Engineer: Which surface does the binder cover? The target is a thioredoxin domain-containing protein, and the binder is a 76-residue minibinder.

Target sequence: MSDDDEGREFGEAEPGTGRGLGEAELGGGRRPGEAEPGTGRRLGEAELGTALGRRATLVQFSSAFCQPCRATRRTLAEVAAMVDGVAHVEIDAEERLALVRELRIERTPTVLVLDAGGAVVRRAEGQPRRADVIAALGQAV

Starting binder: SKEEIREVLRDLEFLGRIYFDDEDEYEKFKKEVEEIERAIDDKEKFLKLLDRLAKRFPKVYERYTSEFERLRELMN

Predicted complex (target, then binder):
């Protein structure tokens, strides 16, 4: 039910509606899948196992026990297909524990949005809403 | 080294986070991992608690045997 909008989206908390739901929710009320600014860490082919998208890359950390990972995979694949030059990369967290530690991934799914240079510009822990992925992607392209 | 041990314990805590669907079961698992970490300077206690963890969570041990074995190697 709450896969939509009452304060579950990334950048809508920031936009100039004067009351972007996020301003009240940034620190205390962040929900599963709600994006936050990235760490500034750069990722490349060495970390991802494949080339960056020309304009942006959506990176998903997933695992075998992750009930929402299938839905997240579908959402990210759909959003990536909407924009030329956006790649979707899925990383098995159980196979990449060193990377998980470096990036401080604490749950699956976790989604990172990378810009063309591989800088992490947005990050969401938990299943993100489609609208929030689109907004986060707009910050990276 | 003890830093390597802490890394594997962090890995094990993460693996438990993704393994357990039940929050209460995960919290029990996490607390035992934390207890093991607090014993990092006492080899005998550390290994006893690690064995206890494996026995109390046998399916976690079965799936992540390599992490448990790595902890034993590093402590020895």
């Amino acid at each position: 039910m709450s896969d939509d909008d009452e304060g579950r989206e990334f950048g809508e908390a920031e936009p100039g509606t004067g009351r972007g739901l996020g301003e009240a929710e940034l620190g205390g009320g962040r929900r599963p899948g709600e994006a936050e600014p990235g760490t500034g860490r750069r990722l490349g082919e060495a970390e991802l196992g494949t080339a960056l998208g020309r304009r942006a890359t959506l990176v998903q950390f997933s695992s075998a026990f992750c009930q929402p990972c299938r839905a997240t995979r579908r959402t990210l694949a759909e959003v990536a297909a909407m924009v030329d030059g956006v790649a979707h990369v899925e990383i098995d967290a159980e196979e990449r524990l060193a990377l998980v530690r470096e990036l401080r991934i604490e749950r699956t799914p976790t989604v990172l949005v990378l810009d063309a240079g591989g800088a992490v510009v947005r990050r969401a822990e938990g299943q993100p809403r489609r609208a929030d992925v689109i907004a986060a992607l707009g910050q990276a392209v | 080294s003890k830093e390597e041990i802490r890394e594997v314990l962090r890995d094990l805590e993460f693996l438990g986070r993704i393994y357990f669907d039940d929050e209460d079961e995960y919290e029990k698992f996490k607390k035992e991992v934390e207890e093991i970490e607090r014993a990092i300077d006492d080899k005998e206690k550390f290994l006893k608690l690690l064995d206890r963890l494996a026995k109390r969570f046998p399916k976690v041990y079965e799936r992540y045997t390599s992490e448990f074995e790595r902890l034993r190697e590093l402590m020895n």

Analyst: It covers a helical stretch of the target carrying A93, E94, L97, V100 and R101, along with loop residues around F65 and I105. Nonpolar side chains lie among charged ones here, and the binder meets them mainly with its first helix, joined by its R63 and Y64. All structures and binding effects here are computed, and none is measured.

Engineer: Take the starting binder as the baseline. What does I18->Q do, in its first helix?

Analyst: Predicted binding is about the same. The isoleucine rests against the target's S63 and E94, while glutamine hydrogen-bonds to E94 and the backbone of F65. The pose shifts: the binder's F14 reaches the target's R107 and T108, its R17 meets R107, and its R63 leaves F65. Gains and losses may cancel, and the baseline keeps I18.

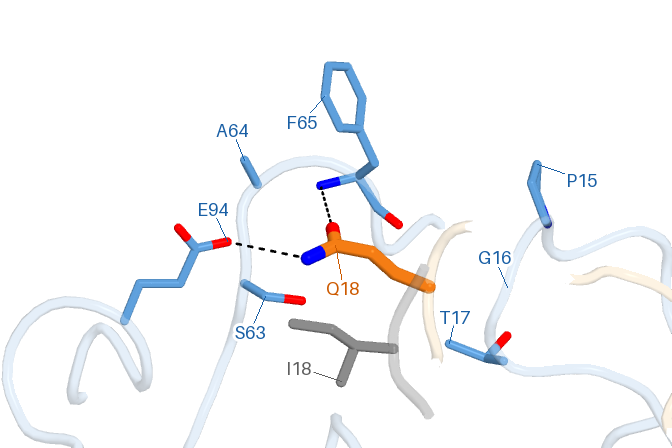
I18->Q near the target's S63, F65 and E94, with the old side chain gray, the new one orange and target residues blue. The close-ups each come from a single predicted structure, whose polar contacts are dashed; the description keeps to bonds found in a majority of the models.

Engineer: What about R63->Q, in the binder's fourth helix?

Analyst: Predicted binding is much weaker. Arginine lies against the target's F65 and forms a salt bridge with E94. Glutamine still touches F65 but has no charge to pair with E94, which probably accounts for the loss. R63 stays.

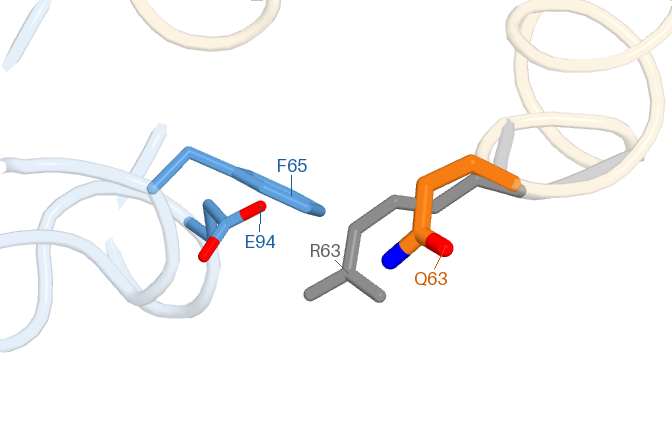
R63->Q beside the target's F65 and E94.

Engineer: And E7->N, early in the first helix?

Analyst: This design has stronger predicted binding and becomes the baseline. Glutamate both touches the target's R101 and forms a salt bridge with it, whereas asparagine keeps only the touch. The contacts don't explain why giving up a charge pair helps.

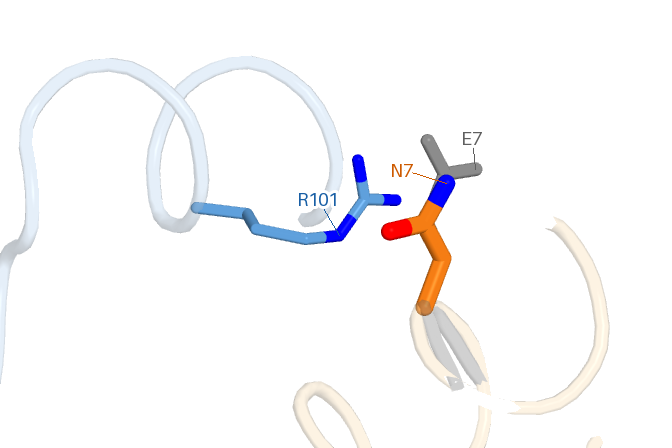
E7->N beside the target's R101.

Engineer: How does E27->K fare, in the second helix?

Analyst: Predicted binding is stronger, so K27 joins N7 in the baseline. Neither side chain keeps a lasting contact with the target. Reversing the charge might affect the binder's own helices or its overall electrostatics, but that is conjecture.

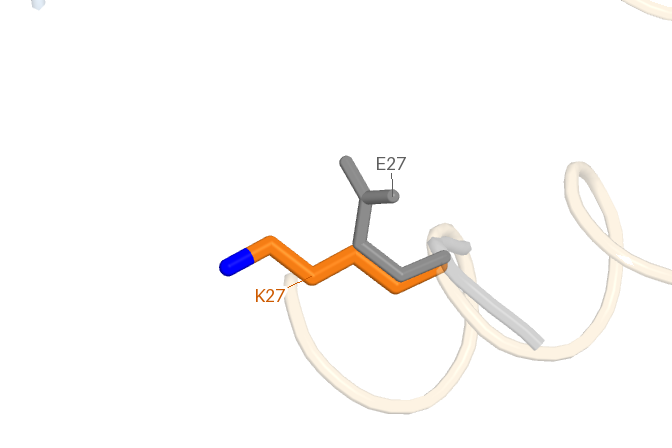
E27->K, with no target residue near enough to draw.

Engineer: Back in the first helix, what does Y19->Q give?

Analyst: Much weaker predicted binding. The tyrosine sits against the target's F65, aromatic ring to aromatic ring. Glutamine finds no stable partner on the target, and the binder's R63 loses F65 too. The tyrosine seems to support this whole corner of the interface, and it stays.

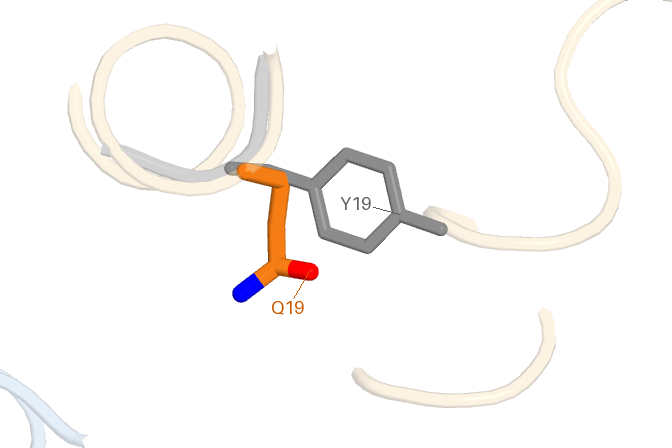
Y19->Q, with no target residue in drawing range.

Engineer: What happens with D11->E, in the same helix?

Analyst: Predicted binding falls sharply. Aspartate touches the target's L97 and forms a salt bridge with R101. With glutamate, the binder cannot be placed reliably, so its contacts are unknown. The charge is unchanged, which suggests that the shorter side chain matters. The baseline keeps D11.

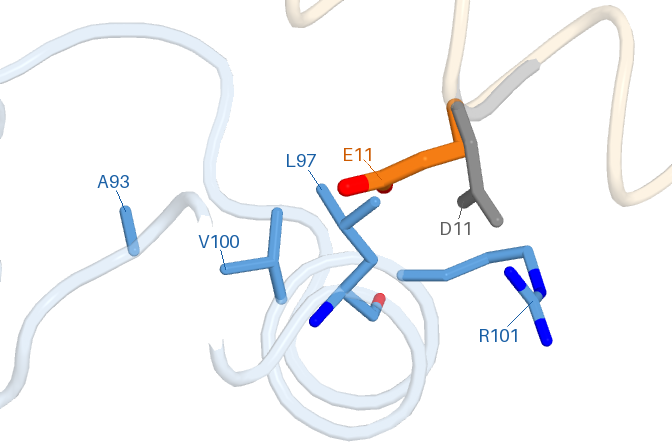
D11->E near the target's A93, L97, V100 and R101.

Engineer: What does R63->Q do now that the binder has N7 and K27?

Analyst: Again, predicted binding is much weaker. As before, glutamine keeps the target's F65 and gives up the salt bridge to E94. Seeing this in both backgrounds strengthens the case for that charge pair, and arginine remains.

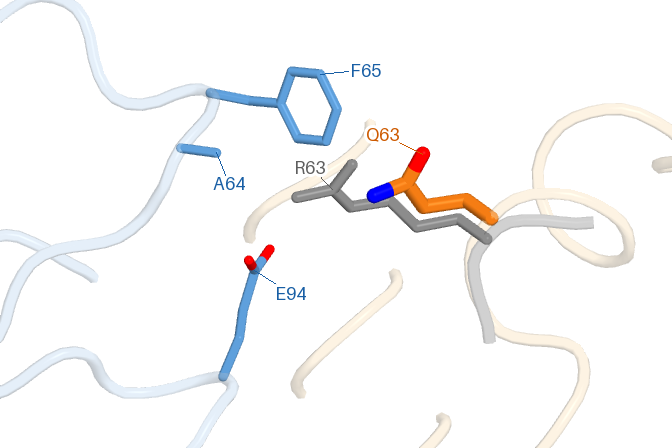
R63->Q with the target's A64, F65 and E94.

Engineer: And Y64->K, in the adjoining binder loop?

Analyst: That substitution makes predicted binding far weaker. The tyrosine hydrogen-bonds to the target's E94. Lysine could in principle pair with that glutamate, yet no dependable arrangement of the complex emerges. A flexible charged chain apparently cannot replace a polar group held on a rigid ring. Y64 is retained.

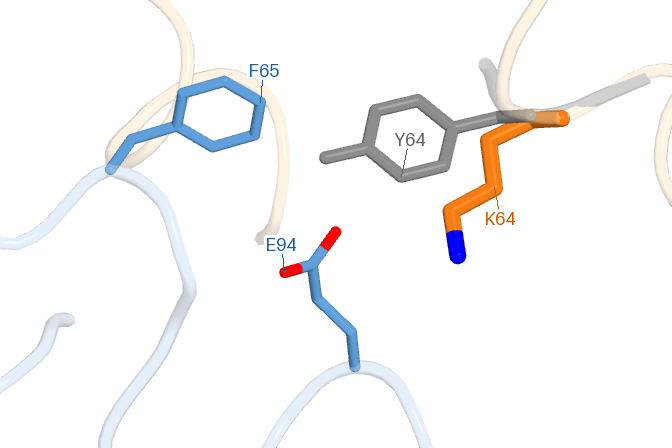
Y64->K near the target's F65 and E94.

Engineer: How does the binder take Y19->M?

Analyst: Its predicted binding is much weaker. Methionine touches the target's F65, as tyrosine does, and the binder's I18 now touches it as well. Contact alone is evidently not enough. Together with the glutamine result, this suggests that the broad, flat ring matters, and Y19 stays.

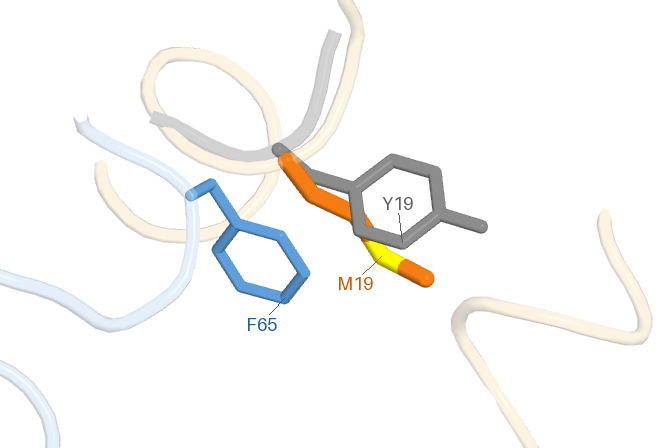
Y19->M beside the target's F65.

Engineer: What about R63->F?

Analyst: Predicted binding weakens greatly. A phenylalanine might suit the target's F65, but it cannot form arginine's salt bridge with E94. The binder's position becomes too uncertain to tell whether the rings even meet. The baseline is unchanged.

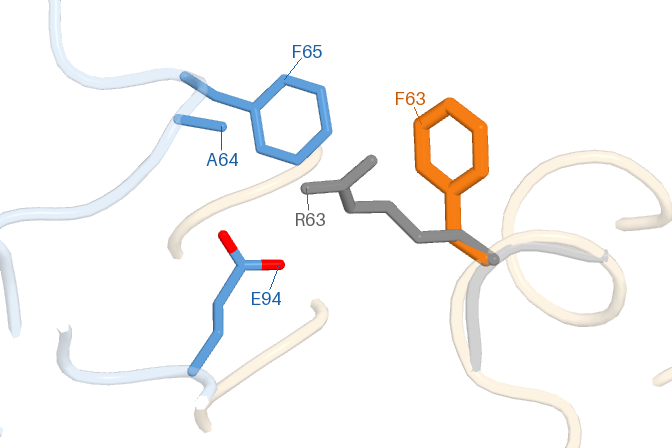
R63->F near the target's A64, F65 and E94.

Engineer: And R63->K?

Analyst: Here too predicted binding is far weaker. Lysine keeps the positive charge but only grazes the target's E94, and neither it nor the binder's Y19 holds on to F65. Across these replacements, the likely requirement is arginine's reach and flat charged end, which let it serve E94 and F65 together. R63 stays.

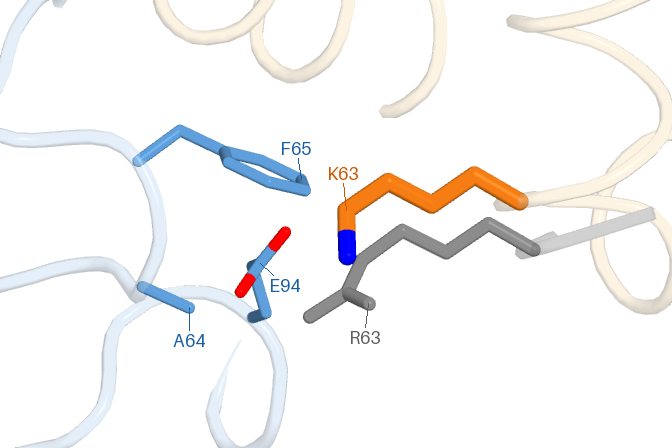
R63->K with the target's A64, F65 and E94.

Engineer: What comes of I18->N?

Analyst: Predicted binding is weaker. Asparagine trades isoleucine's packing against the target's S63 and E94 for a hydrogen bond to S63. The binder's D11 adds packing with R101 and its F14 with T108, without making up the difference. The shorter polar side chain may fill this space less well, and I18 is kept.

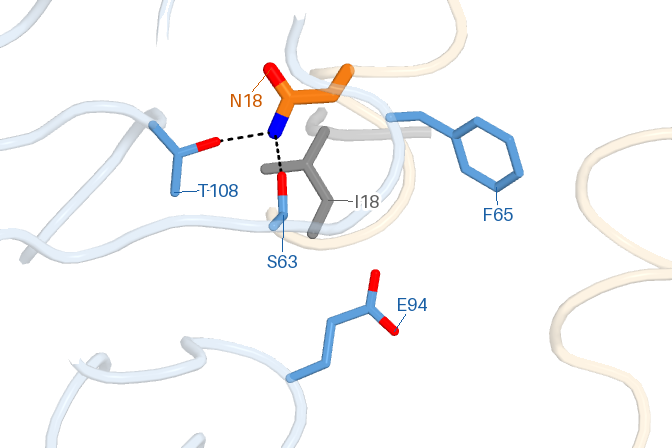
I18->N among the target's S63, F65, E94 and T108.

Engineer: What does N7->D do?

Analyst: It gives weaker predicted binding. Aspartate keeps asparagine's contact with the target's R101 and adds a salt bridge. The two side chains are nearly the same shape, so the negative charge is the likely cause. The binder's D11 already pairs with R101, and another acid one helical turn away may compete with it or repel it. N7 stays.

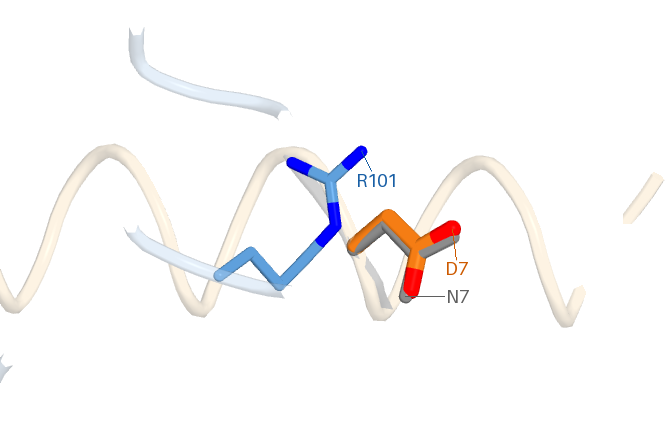
N7->D beside the target's R101.

Engineer: How about Y64->S, in the binder loop?

Analyst: Predicted binding drops a long way. Serine has a hydroxyl but seems too short to deliver it to the target's E94, and it holds no lasting contact. The binder's Y19 takes up a hydrogen bond and packing with E94 while leaving F65. One tyrosine apparently cannot cover both jobs, so the baseline keeps both.

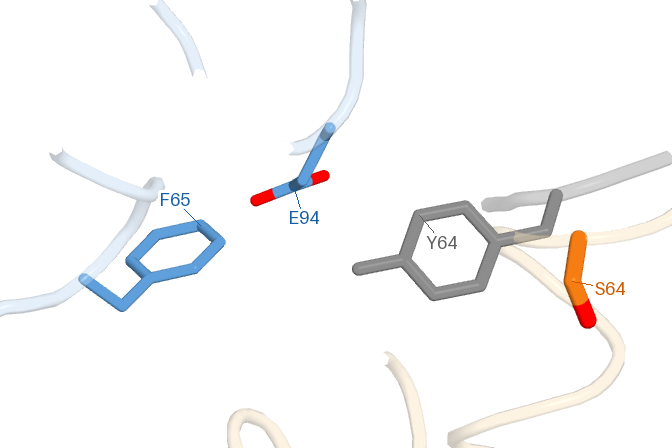
Y64->S near the target's F65 and E94.

Engineer: What is the result of F14->I, in the first helix?

Analyst: Far weaker predicted binding. The phenylalanine nestles among the target's A93, L97, V100, I105 and E106, a largely nonpolar patch. With isoleucine, the prediction settles on no trustworthy placement. It is hydrophobic too, but smaller and branched near the backbone, so it probably cannot fill the space the ring does. F14 remains.

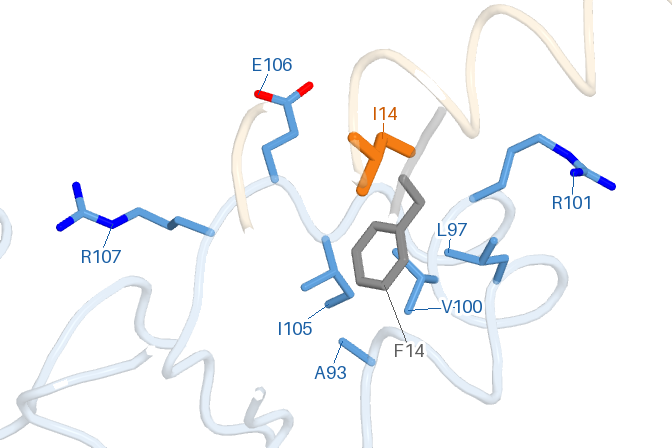
F14->I among the target's A93, L97, V100, I105 and E106.

Engineer: And D11->Y?

Analyst: Predicted binding is much weaker, and the binder adopts a different pose. The tyrosine lies against the target's F65 and hydrogen-bonds to the backbone of T108, in place of aspartate's contacts with L97 and R101. As with glutamate, a larger side chain seems not to fit the original arrangement. D11 stays.

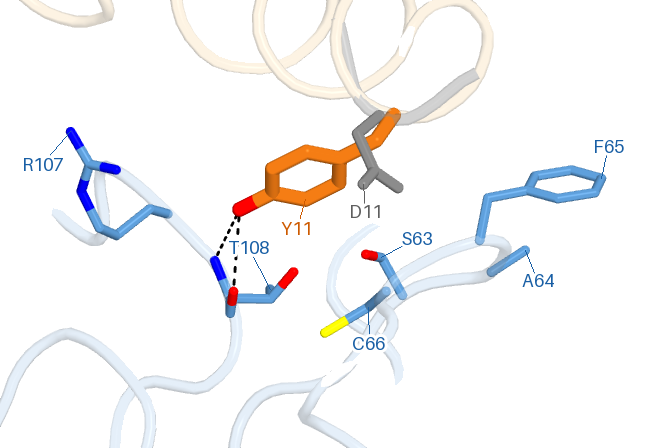
D11->Y near the target's F65, R107 and T108.

Engineer: What happens with N7->E, which restores the starting residue?

Analyst: The design has far weaker predicted binding than the baseline. Glutamate touches the target's R101 and regains the salt bridge. Both acids thus form that bridge and both trail neutral asparagine, consistent with crowding of negative charge near the binder's D11. The contacts don't show why glutamate costs more. N7 is kept.

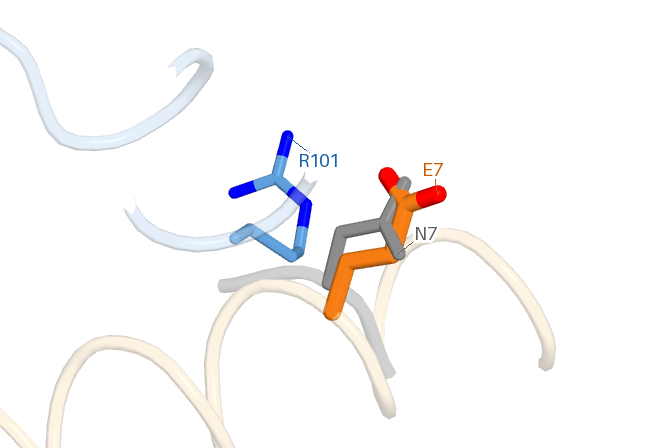
N7->E beside the target's R101.

Engineer: What does R10->W do, also in the first helix?

Analyst: Predicted binding is stronger. Arginine only brushes the target's R101, which carries the same charge. Tryptophan spreads against the target's V100, R101 and R104. Its broad ring can cover a valine and lie along arginine side chains, and removing a positive charge from this basic patch may help too. W10 enters the baseline.

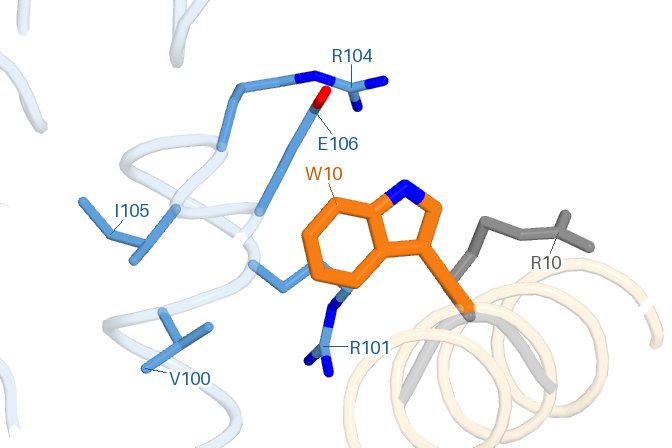
R10->W near the target's V100, R101 and R104.

Engineer: And I18->Q on this baseline?

Analyst: This time predicted binding is much weaker. Isoleucine rests against the target's E94, while glutamine hydrogen-bonds to it and touches F65. The binder's D11 adds packing with R101 and its F14 with R107, but its R63 loses F65, and its R17 comes close to the target's like-charged R107. That repulsion may contribute, though R63 also loses F65 when this substitution is harmless in the starting binder. The effect evidently depends on the rest of the design, and I18 stays.

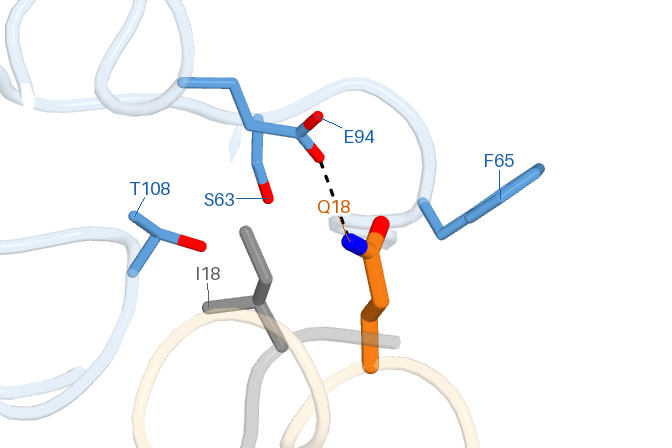
I18->Q among the target's S63, F65, E94 and T108.

Engineer: Which design comes out best overall?

Analyst: The one carrying E7->N, R10->W and E27->K. Its predicted binding is far stronger than the starting binder's, and its interface is modelled with confidence.

Final binder: SKEEIRNVLWDLEFLGRIYFDDEDEYKKFKKEVEEIERAIDDKEKFLKLLDRLAKRFPKVYERYTSEFERLRELMN

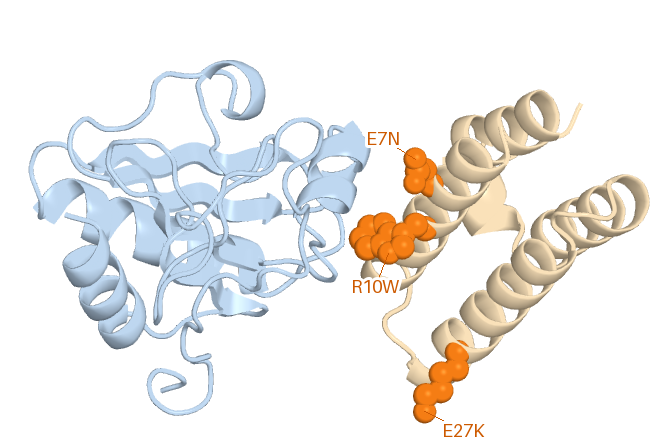
The whole final complex, with the target pale blue, the binder pale orange and side chains that differ from the start as orange spheres.

Engineer: So what does this target want from a binder?

Analyst: The predictions favor aromatic rings on its nonpolar patches: the binder's F14 among the target's A93, L97, V100 and I105, its W10 across V100, R101 and R104, and its Y19 against F65. The target's E94 is best served by the binder's R63, which also touches F65, and by a hydrogen bond from Y64, with nonpolar I18 alongside. The binder's L15 and E67 lie against the target's L97, though neither is varied here.

At the target's R101, the predictions favor a short acid at binder position 11 and neutral asparagine at position 7. Lysine at binder position 27 is favored for reasons the contacts leave open. The changes to avoid are an acid at position 7, a larger residue at 11, a polar replacement for I18, and loss of R63 or the rings at 14, 19 and 64. Keeping only the charge or the hydrophobic character is not enough in these designs, and an added salt bridge or hydrogen bond does not by itself make predicted binding stronger.